The target, a MarR-family DNA-binding transcriptional regulator from Alphaproteobacteria: MKTGLRRRQKGERATSMMDNALRDSPPPDATGFDPHDWPFFWMTQAVGRYLQRLETALKRVELDVSRWRVLMCLKDGQATSVSEIAELAIVKLPTMTKIVQRMQADGLVTCEARASDGRVTEVSLTERGLAARQEAWTIANKLYVQAFRTIAADDKQRLNRLMESIFNNLSEW

The starting binder, an antibody Fv numbered sequentially along each chain: VH: QVQLKQSGPGLVQPSQSLSITCTVSGFSLADSSIHWVRQSPGKGLEWLGVIWLDGDTDYNTPFTSRLSINKDNSKSQVFFKMNSLQSNDTAIYYCARYAGRYGLPLKYWGQGTLVTVSA VL: DILLTQSPVILSVSPGERVSFSCRASQSIIILLHWYQQRTNGSPRLLIKYAKELVDGIPSRFSGSGSGTDFTLSINSVESEDIADYYCQQSIDIPFTFGAGTKLELK

A model of the two together, with the target as the first chain:
Amino acid sequence: MKTGLRRRQKGERATSMMDNALRDSPPPDATGFDPHDWPFFWMTQAVGRYLQRLETALKRVELDVSRWRVLMCLKDGQATSVSEIAELAIVKLPTMTKIVQRMQADGLVTCEARASDGRVTEVSLTERGLAARQEAWTIANKLYVQAFRTIAADDKQRLNRLMESIFNNLSEW
Amino acid sequence: QVQLKQSGPGLVQPSQSLSITCTVSGFSLADSSIHWVRQSPGKGLEWLGVIWLDGDTDYNTPFTSRLSINKDNSKSQVFFKMNSLQSNDTAIYYCARYAGRYGLPLKYWGQGTLVTVSA
Amino acid sequence: DILLTQSPVILSVSPGERVSFSCRASQSIIILLHWYQQRTNGSPRLLIKYAKELVDGIPSRFSGSGSGTDFTLSINSVESEDIADYYCQQSIDIPFTFGAGTKLELK
């Protein structure tokens, strides 16, 4: 017979499905694990549903998520290198190069070699690119408004801070 | 050639329903969105709603309770139905297709259906 | 809803004159403003998209300018077939909205 000391989470005080403050540590083992108690479950489900709906909405303006990400990374009146866009969009450089070339063919961006280093390709929005970004944002913003319709501004700011903290904690993994 | 042809009754009794069919050719409804606009002396040009390429719809707020837009991609037909017509619904009703890539401007219009709601 | 205010209500000009139509938006719509011509008994005809882009098949005497809230349609030499009503329309947000129109007539 072997019984070791186990760190226990605080037990539930008054039963409440809405009161996550009763749990200050993860469960000690997988017995009785409920995916709905795991924050990563809801992060995955929410992001997954968001991306599915965003893809559908973007088709209405003849865009996709890849082009949307490029448009959102570019600054009005400034050039941004293809490698910087690839980092921001978390996309491999060869893939981003193809996306940008197609967007130039569609008239959404212009690409020029950097004067100081011809190996660097710089990307700038055209006026049509700016208009396309705005049309896509207007449609996609309806999705944002629906997703956060019951969530106060302070809670959204707290969500951003929590997500950033989780992101930074994982950089040491 | 892109064409939109409209059919449906021109005279409607008060509180009855209006049904208009927009039959399209020269493009696929699976790849395009169809918008509905009416024109009346009182309110001019008024956007009523859209059926998107994916079949989802959006309606102008005053019409959400009485407007229904559906389509059959295989028949190249869009169906406009509006319930509970009143005399101020007398107007010319158009179906229209957006123009060009990345744009929502309405380039291709049906011939219009004059709808008169009798007193 | 975004209000588009067109002015004037009526333009009366002589053939060959330059004419301009004004459209003002109640908030910025960037360049998401489009111009239509409607002749008597006709459907609206798209002339200009994205404030300044001439649509294929539209005569080059038509031009558009502006951004933000103030937009102008111009005809540099009016012809008799230009007798029509002219409308602006925004596409930045649904519901799409139209201006009340400007009637062009010849003296």

The site had two main parts. One ran from target T56, K59 and R60, on a helix, into a loop carrying E62 and L63, with D106 and L108 nearby. The other was a helical stretch from target E127 to K142. In the starting design, the second heavy-chain binding loop, CDR-H2, met target R60 with both hydrophobic and acidic side chains, while CDR-H3 reached toward target E62 and D106. The light chain lay along the helical stretch. All structures and binding effects described here were computed estimates and would need confirmation by experiment.

The first variant carried heavy-chain D54E, and the predicted verdict on binding was an improvement. Like the aspartate before it, this CDR-H2 glutamate rested against target T56 and formed a salt bridge with target R60. Elsewhere, heavy-chain Y102 gained a hydrogen bond to target R67, and heavy-chain R101 lost its packing against target E62. The extra methylene may have let the carboxylate meet the arginine more comfortably, although the residue's partners had not changed. This variant became the working design.

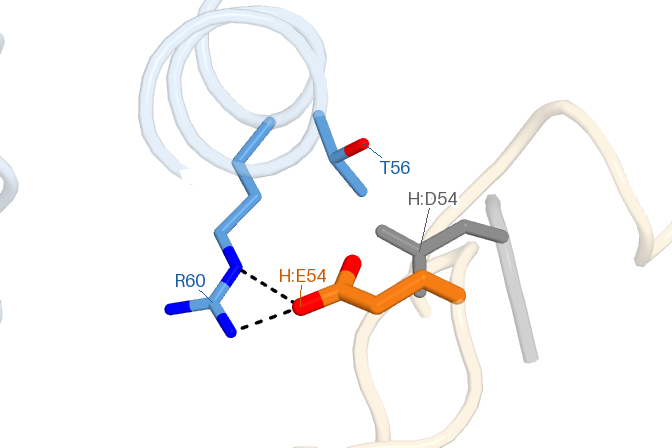
Heavy-chain D54E beside target T56 and R60, with the old side chain in gray, the new one in orange and target residues in blue. Here and below, any dashes link polar atoms that lie close in one sampled model; the text counts only contacts that most of the models share.

Light-chain L32K was computed to be a severe impairment. The leucine, in CDR-L1, had lain against target A131 and E135. With lysine there, the complex could not be modelled with confidence, so no new contacts could be read. A positive charge beside a glutamate might seem attractive, but a long, strongly solvated side chain may have been hard to accommodate against this helix. The leucine stayed.

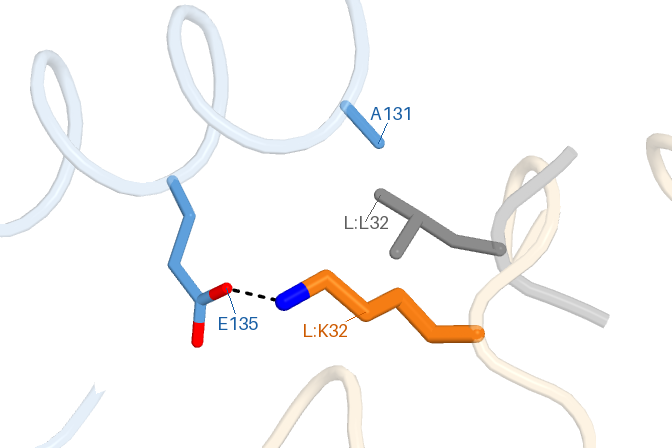
Light-chain L32K with target A131 and E135.

Predicted affinity following heavy-chain S33N + light-chain S91T turned out higher. The serine in CDR-H1 had made no lasting contact, whereas the longer asparagine formed a hydrogen bond to the backbone of target R60. In CDR-L3, threonine only grazed target E135, as serine had, and elsewhere heavy-chain R101 regained its packing against target E62. The new backbone bond was a plausible source of the gain, but neither replacement was tested alone. Both were carried forward.

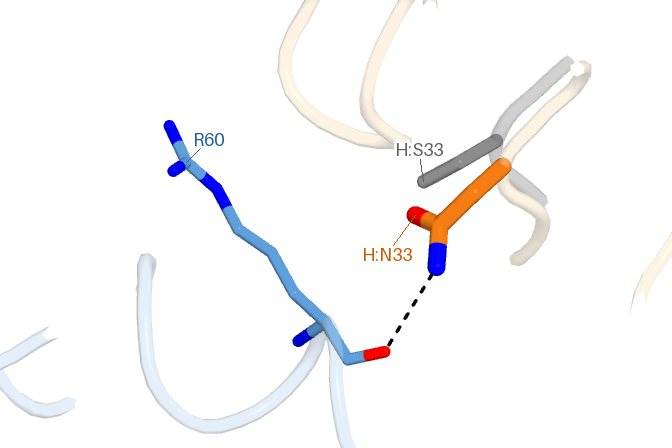
Heavy-chain S33N with target R60.

With heavy-chain G100Y, the target was expected to be held about as tightly as before. Despite its size, the tyrosine merely brushed target E62, just as the CDR-H3 glycine had. Light-chain Y50 picked up contact with target A131, while heavy-chain Y98 lost its packing against target E62. The added ring apparently found little surface to cover, and it was not kept.

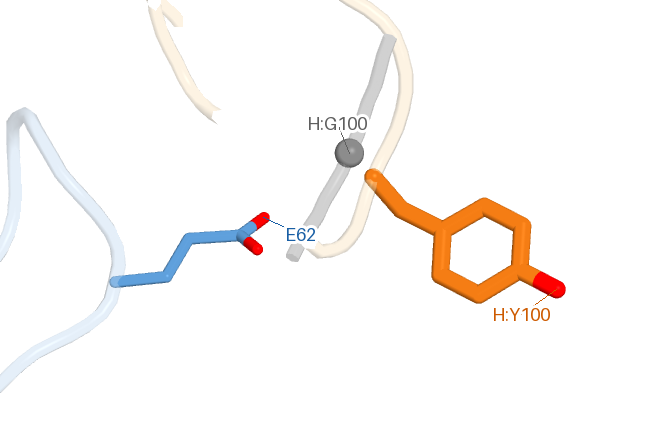
Heavy-chain G100Y with target E62.

In the heavy-chain L104I variant, modelled binding was about as strong as in the working design. Leucine and isoleucine both sat against target V61. This hydrophobic contact from CDR-H3 seemed indifferent to where the side chain branched, and the leucine was retained.

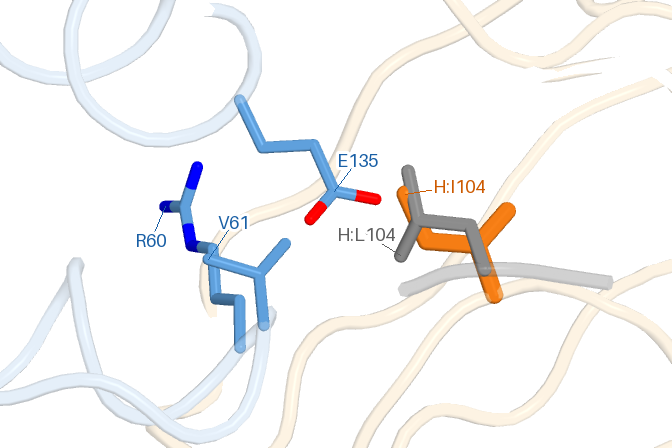
Heavy-chain L104I among target R60, V61 and E135.

Judged against the working design, heavy-chain L53D + D58S greatly diminished predicted binding. In CDR-H2, L53 had leaned on target K59 and R60, while D58 had only a marginal hold on target R60 and K142. The variant gave no reliable arrangement of the complex. Lysine and arginine have long hydrocarbon stems that a leucine can cover and an aspartate cannot, which may have mattered, but the loss of the acid at position 58 could also have contributed. Neither replacement was adopted.

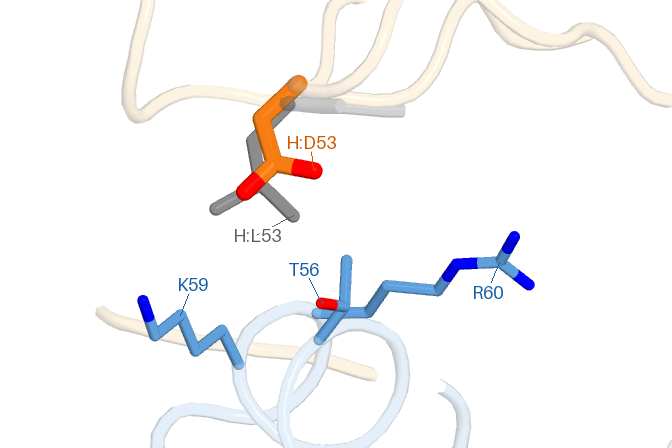
Heavy-chain L53D, with the variant laid onto the earlier design's pose, beside target T56, K59 and R60.

For light-chain L32F, the computed verdict was much worse binding. The phenylalanine touched target A131, Q134 and E135, the same residues that the leucine touched in the working design, so the contacts did not explain the decline. One possibility was that a rigid ring took up too much room against the helix. The working design was unchanged.

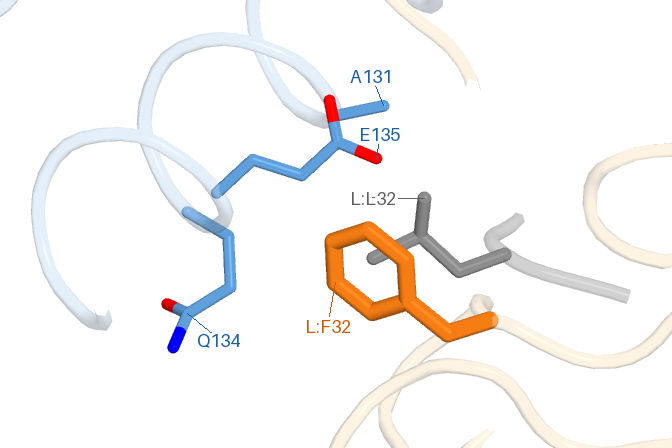
Light-chain L32F against target A131, Q134 and E135.

Heavy-chain W52E + light-chain I30T amounted to a major predicted impairment. The CDR-H2 tryptophan had lain against target R60, and the CDR-L1 isoleucine against target L130 and Q134. Once both were replaced, the binder's position on the target became uncertain. Each replacement took nonpolar surface from a different part of the interface, so the damage could not be assigned to either. Both were set aside.

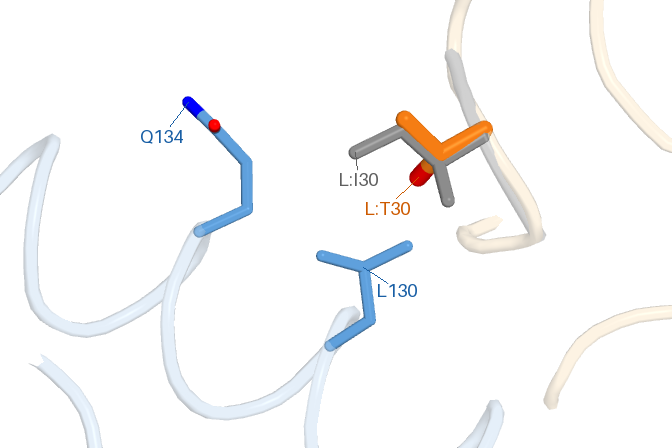
Light-chain I30T, with the variant superposed on the earlier design's pose, near target L130 and Q134.

After heavy-chain L53I + light-chain Y50H, computed affinity came out lower. The isoleucine kept contact with target K59 but no longer covered R60. In CDR-L2, the tyrosine had rested on target R128 and hydrogen-bonded to E135, whereas the shorter histidine did neither and settled against target A131. Heavy-chain Y102 gained contact with target A132, and heavy-chain Y98 lost its packing against target E62. Since both replaced positions gave up interactions, either could have been responsible, and the pair was dropped.

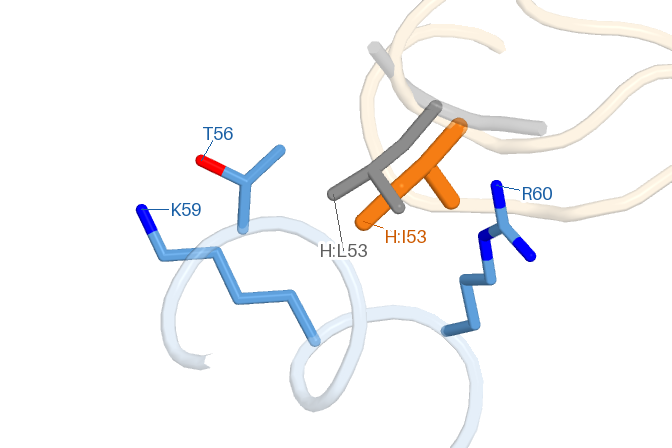
Heavy-chain L53I with target T56, K59 and R60.

Light-chain L32K was tried again, now in the design containing heavy-chain N33 and light-chain T91, and the target was expected to be held far more weakly. This time contacts could be read. The lysine touched target A131 and E135 and formed a salt bridge with E135, but lacked the leucine's contact with target Q134. Heavy-chain Y98 also lost its packing against target E62. The ion pair apparently could not repay the cost of fitting a long, charged side chain here, and the replacement was again discarded.

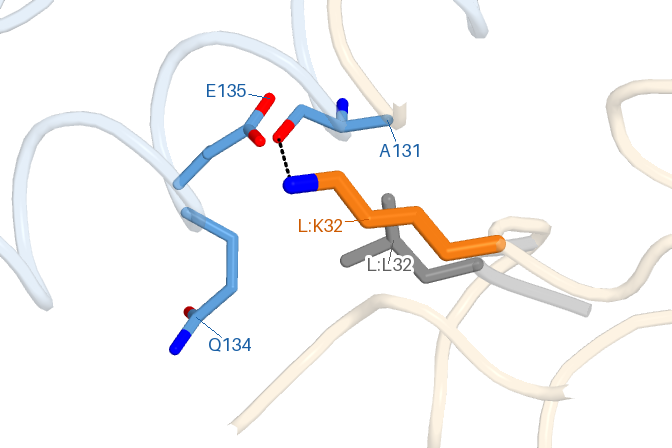
Light-chain L32K with target A131, Q134 and E135.

In the light-chain L32S variant, predicted binding was stronger than in the working design. Serine exchanged the leucine's packing against target A131, Q134 and E135 for a hydrogen bond to E135. Heavy-chain L104 and light-chain Y50 now also pressed against that glutamate, and heavy-chain W52 reached target I139. In return, heavy-chain Y98 lost its packing and R101 its backbone hydrogen bond, both with target E62, and light-chain K52 lost its salt bridge with target E127. Taken with the lysine and phenylalanine results, this suggested that position 32 was short of space, and that a small hydroxyl could satisfy the glutamate while letting neighbouring residues approach. This variant became the working design.

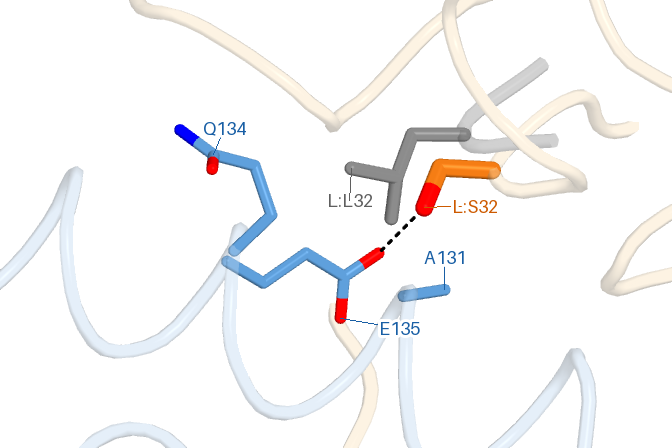
Light-chain L32S with target A131, Q134 and E135.

Relative to that design, light-chain I31D + S32K sharply diminished modelled binding. I31 had rested against target E127 and R128, and S32 had supplied the hydrogen bond to target E135. No dependable complex emerged for the variant. Lysine at position 32 had already fared badly on its own, so the aspartate's share was unknown, although it would have traded a nonpolar contact for a negative charge near target E127. Neither replacement was kept.

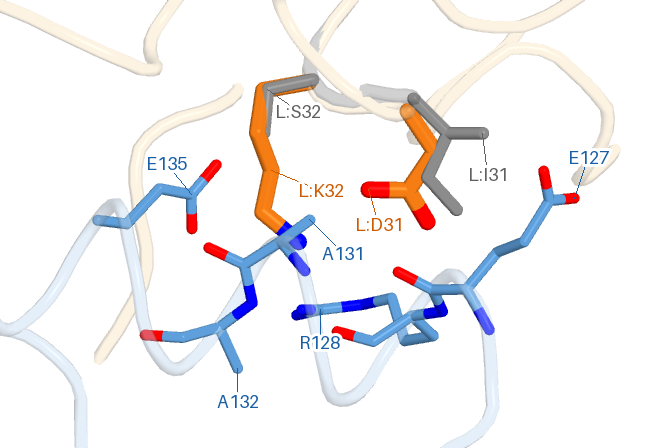
Light-chain I31D + S32K, with the variant laid onto the earlier design's pose, near target E127, R128, A131, A132 and E135.

The predicted verdict for light-chain I92S was essentially steady binding. The CDR-L3 isoleucine had packed against target Q134 and made a backbone hydrogen bond with T138; the serine instead made a backbone hydrogen bond with Q134. Light-chain D93 and I94 took over hydrogen bonding to target T138, although I94 lost its packing there and heavy-chain Y102 lost its hold on target R67. The loop seemed able to trade one set of contacts for another of similar worth. The isoleucine remained.

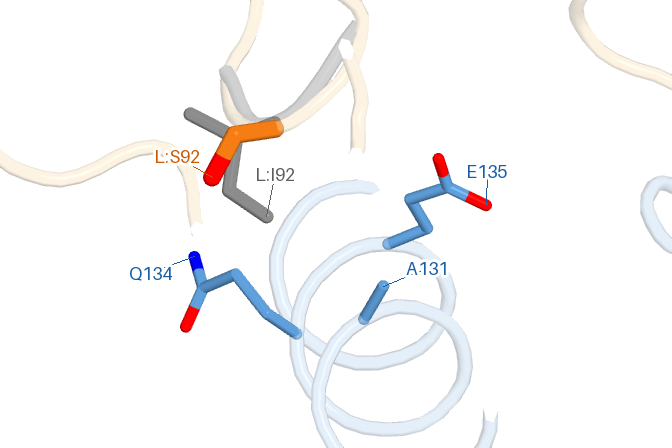
Light-chain I92S near target A131, Q134 and E135.

Heavy-chain Y98P made little computed difference. The tyrosine had by now only a slight contact with target E62, and the proline had no persistent one. Contacts shifted along CDR-H3: Y102 gained packing against target K59 and G103 a backbone-to-backbone hydrogen bond with target R60, while R101 lost its salt bridge with target D106 and Y102 lost contacts with target L63 and R67. These changes may have roughly cancelled, and the proline was not adopted.

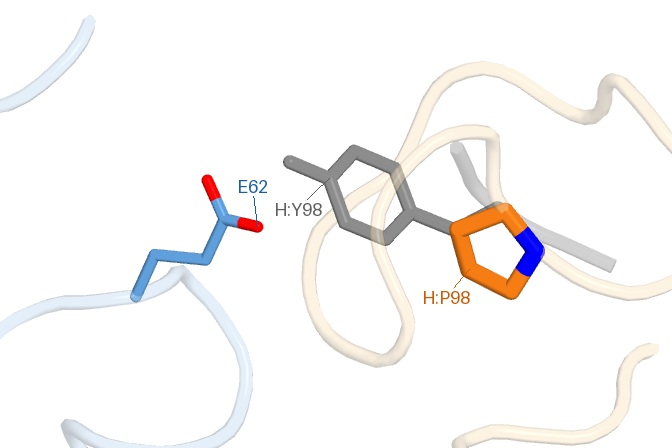
Heavy-chain Y98P with target E62.

Predicted affinity following heavy-chain L53F + light-chain F96W was about unchanged. The phenylalanine preserved the leucine's contacts with target K59 and R60 and extended to T56. At light-chain position 96, in CDR-L3, neither aromatic residue engaged the target consistently. Heavy-chain R101 regained its backbone hydrogen bond with target E62, while heavy-chain W52 lost touch with target I139. Position 53 thus appeared to tolerate a larger hydrophobic group, at least in this pairing, but the working design stayed as it was.

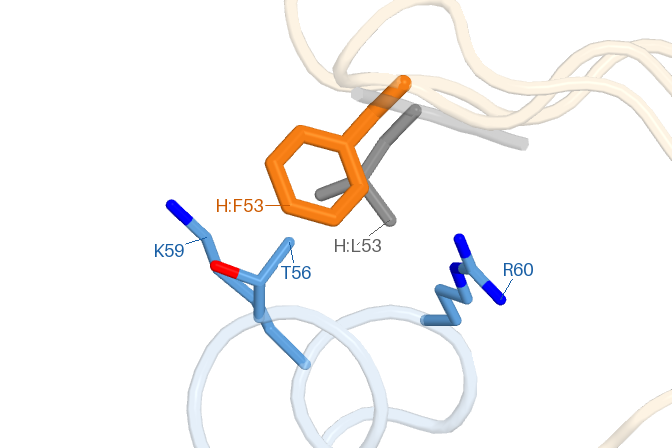
Heavy-chain L53F against target T56, K59 and R60.

With heavy-chain W52D, the target was expected to be held much more weakly. The tryptophan had packed against target R60 and I139. The aspartate still touched R60 and formed a salt bridge with it, but did not reach I139. Meanwhile heavy-chain E54 and D56 both lost their salt bridges to that arginine, and heavy-chain L53 lost its packing against it, although light-chain K52 recovered its bridge to target E127. The broad indole may have held R60 where the surrounding loop could engage it, while another acid merely competed for it. This reading also fitted the earlier variant containing W52E. The tryptophan was retained.

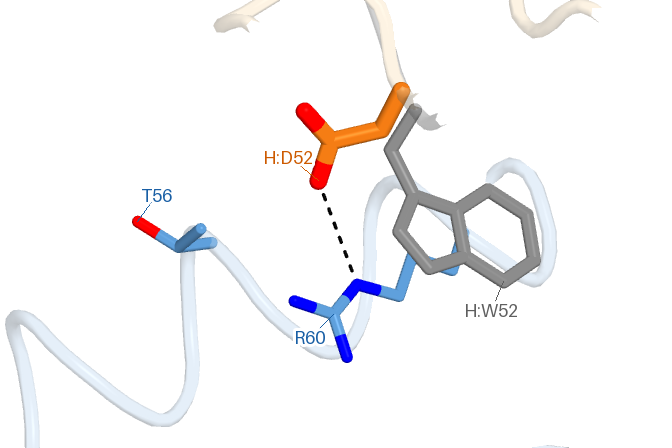
Heavy-chain W52D, with the old binder laid onto the new pose, beside target T56 and R60.

The best design overall combined heavy-chain S33N + D54E with light-chain L32S + S91T. It was predicted to bind far better than the starting design, and its interface was modelled with confidence.

Its sequence: VH: QVQLKQSGPGLVQPSQSLSITCTVSGFSLADSNIHWVRQSPGKGLEWLGVIWLEGDTDYNTPFTSRLSINKDNSKSQVFFKMNSLQSNDTAIYYCARYAGRYGLPLKYWGQGTLVTVSA VL: DILLTQSPVILSVSPGERVSFSCRASQSIIISLHWYQQRTNGSPRLLIKYAKELVDGIPSRFSGSGSGTDFTLSINSVESEDIADYYCQQTIDIPFTFGAGTKLELK

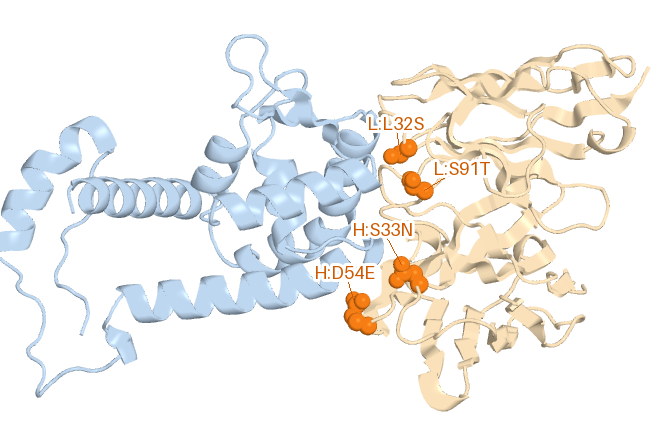
The whole final complex, with the target in pale blue, the binder in pale orange and the side chains that differ from the start as orange spheres.

The predictions favored a binder that surrounded target R60 with several kinds of chemistry: tryptophan at heavy-chain 52, a hydrophobic leucine or phenylalanine at 53, acids at 54 and 56, with glutamate preferred at 54, and an asparagine at 33 reaching the target backbone. In CDR-H3, R101 paired with target E62 and D106, Y102 contacted target E62, L63, R67, D106 and L108, and either leucine or isoleucine at 104 covered target V61. Heavy-chain R101 and Y102 were never replaced, so their importance rested on their contacts alone.

Along the target's E127 to K142 stretch, the predictions favored neutral hydroxyl groups around E135, supplied by light-chain S32, Y50 and T91, with light-chain I30 and I31 providing nonpolar contact nearby. Heavy-chain 98 and 100 and light-chain 92 tolerated the replacements tried without a predicted gain. The clearest things to avoid were a long or bulky side chain at light-chain 32 and an acid in place of heavy-chain W52. At both positions, a new salt bridge came with much weaker predicted binding, suggesting that fit mattered more than simply matching charges.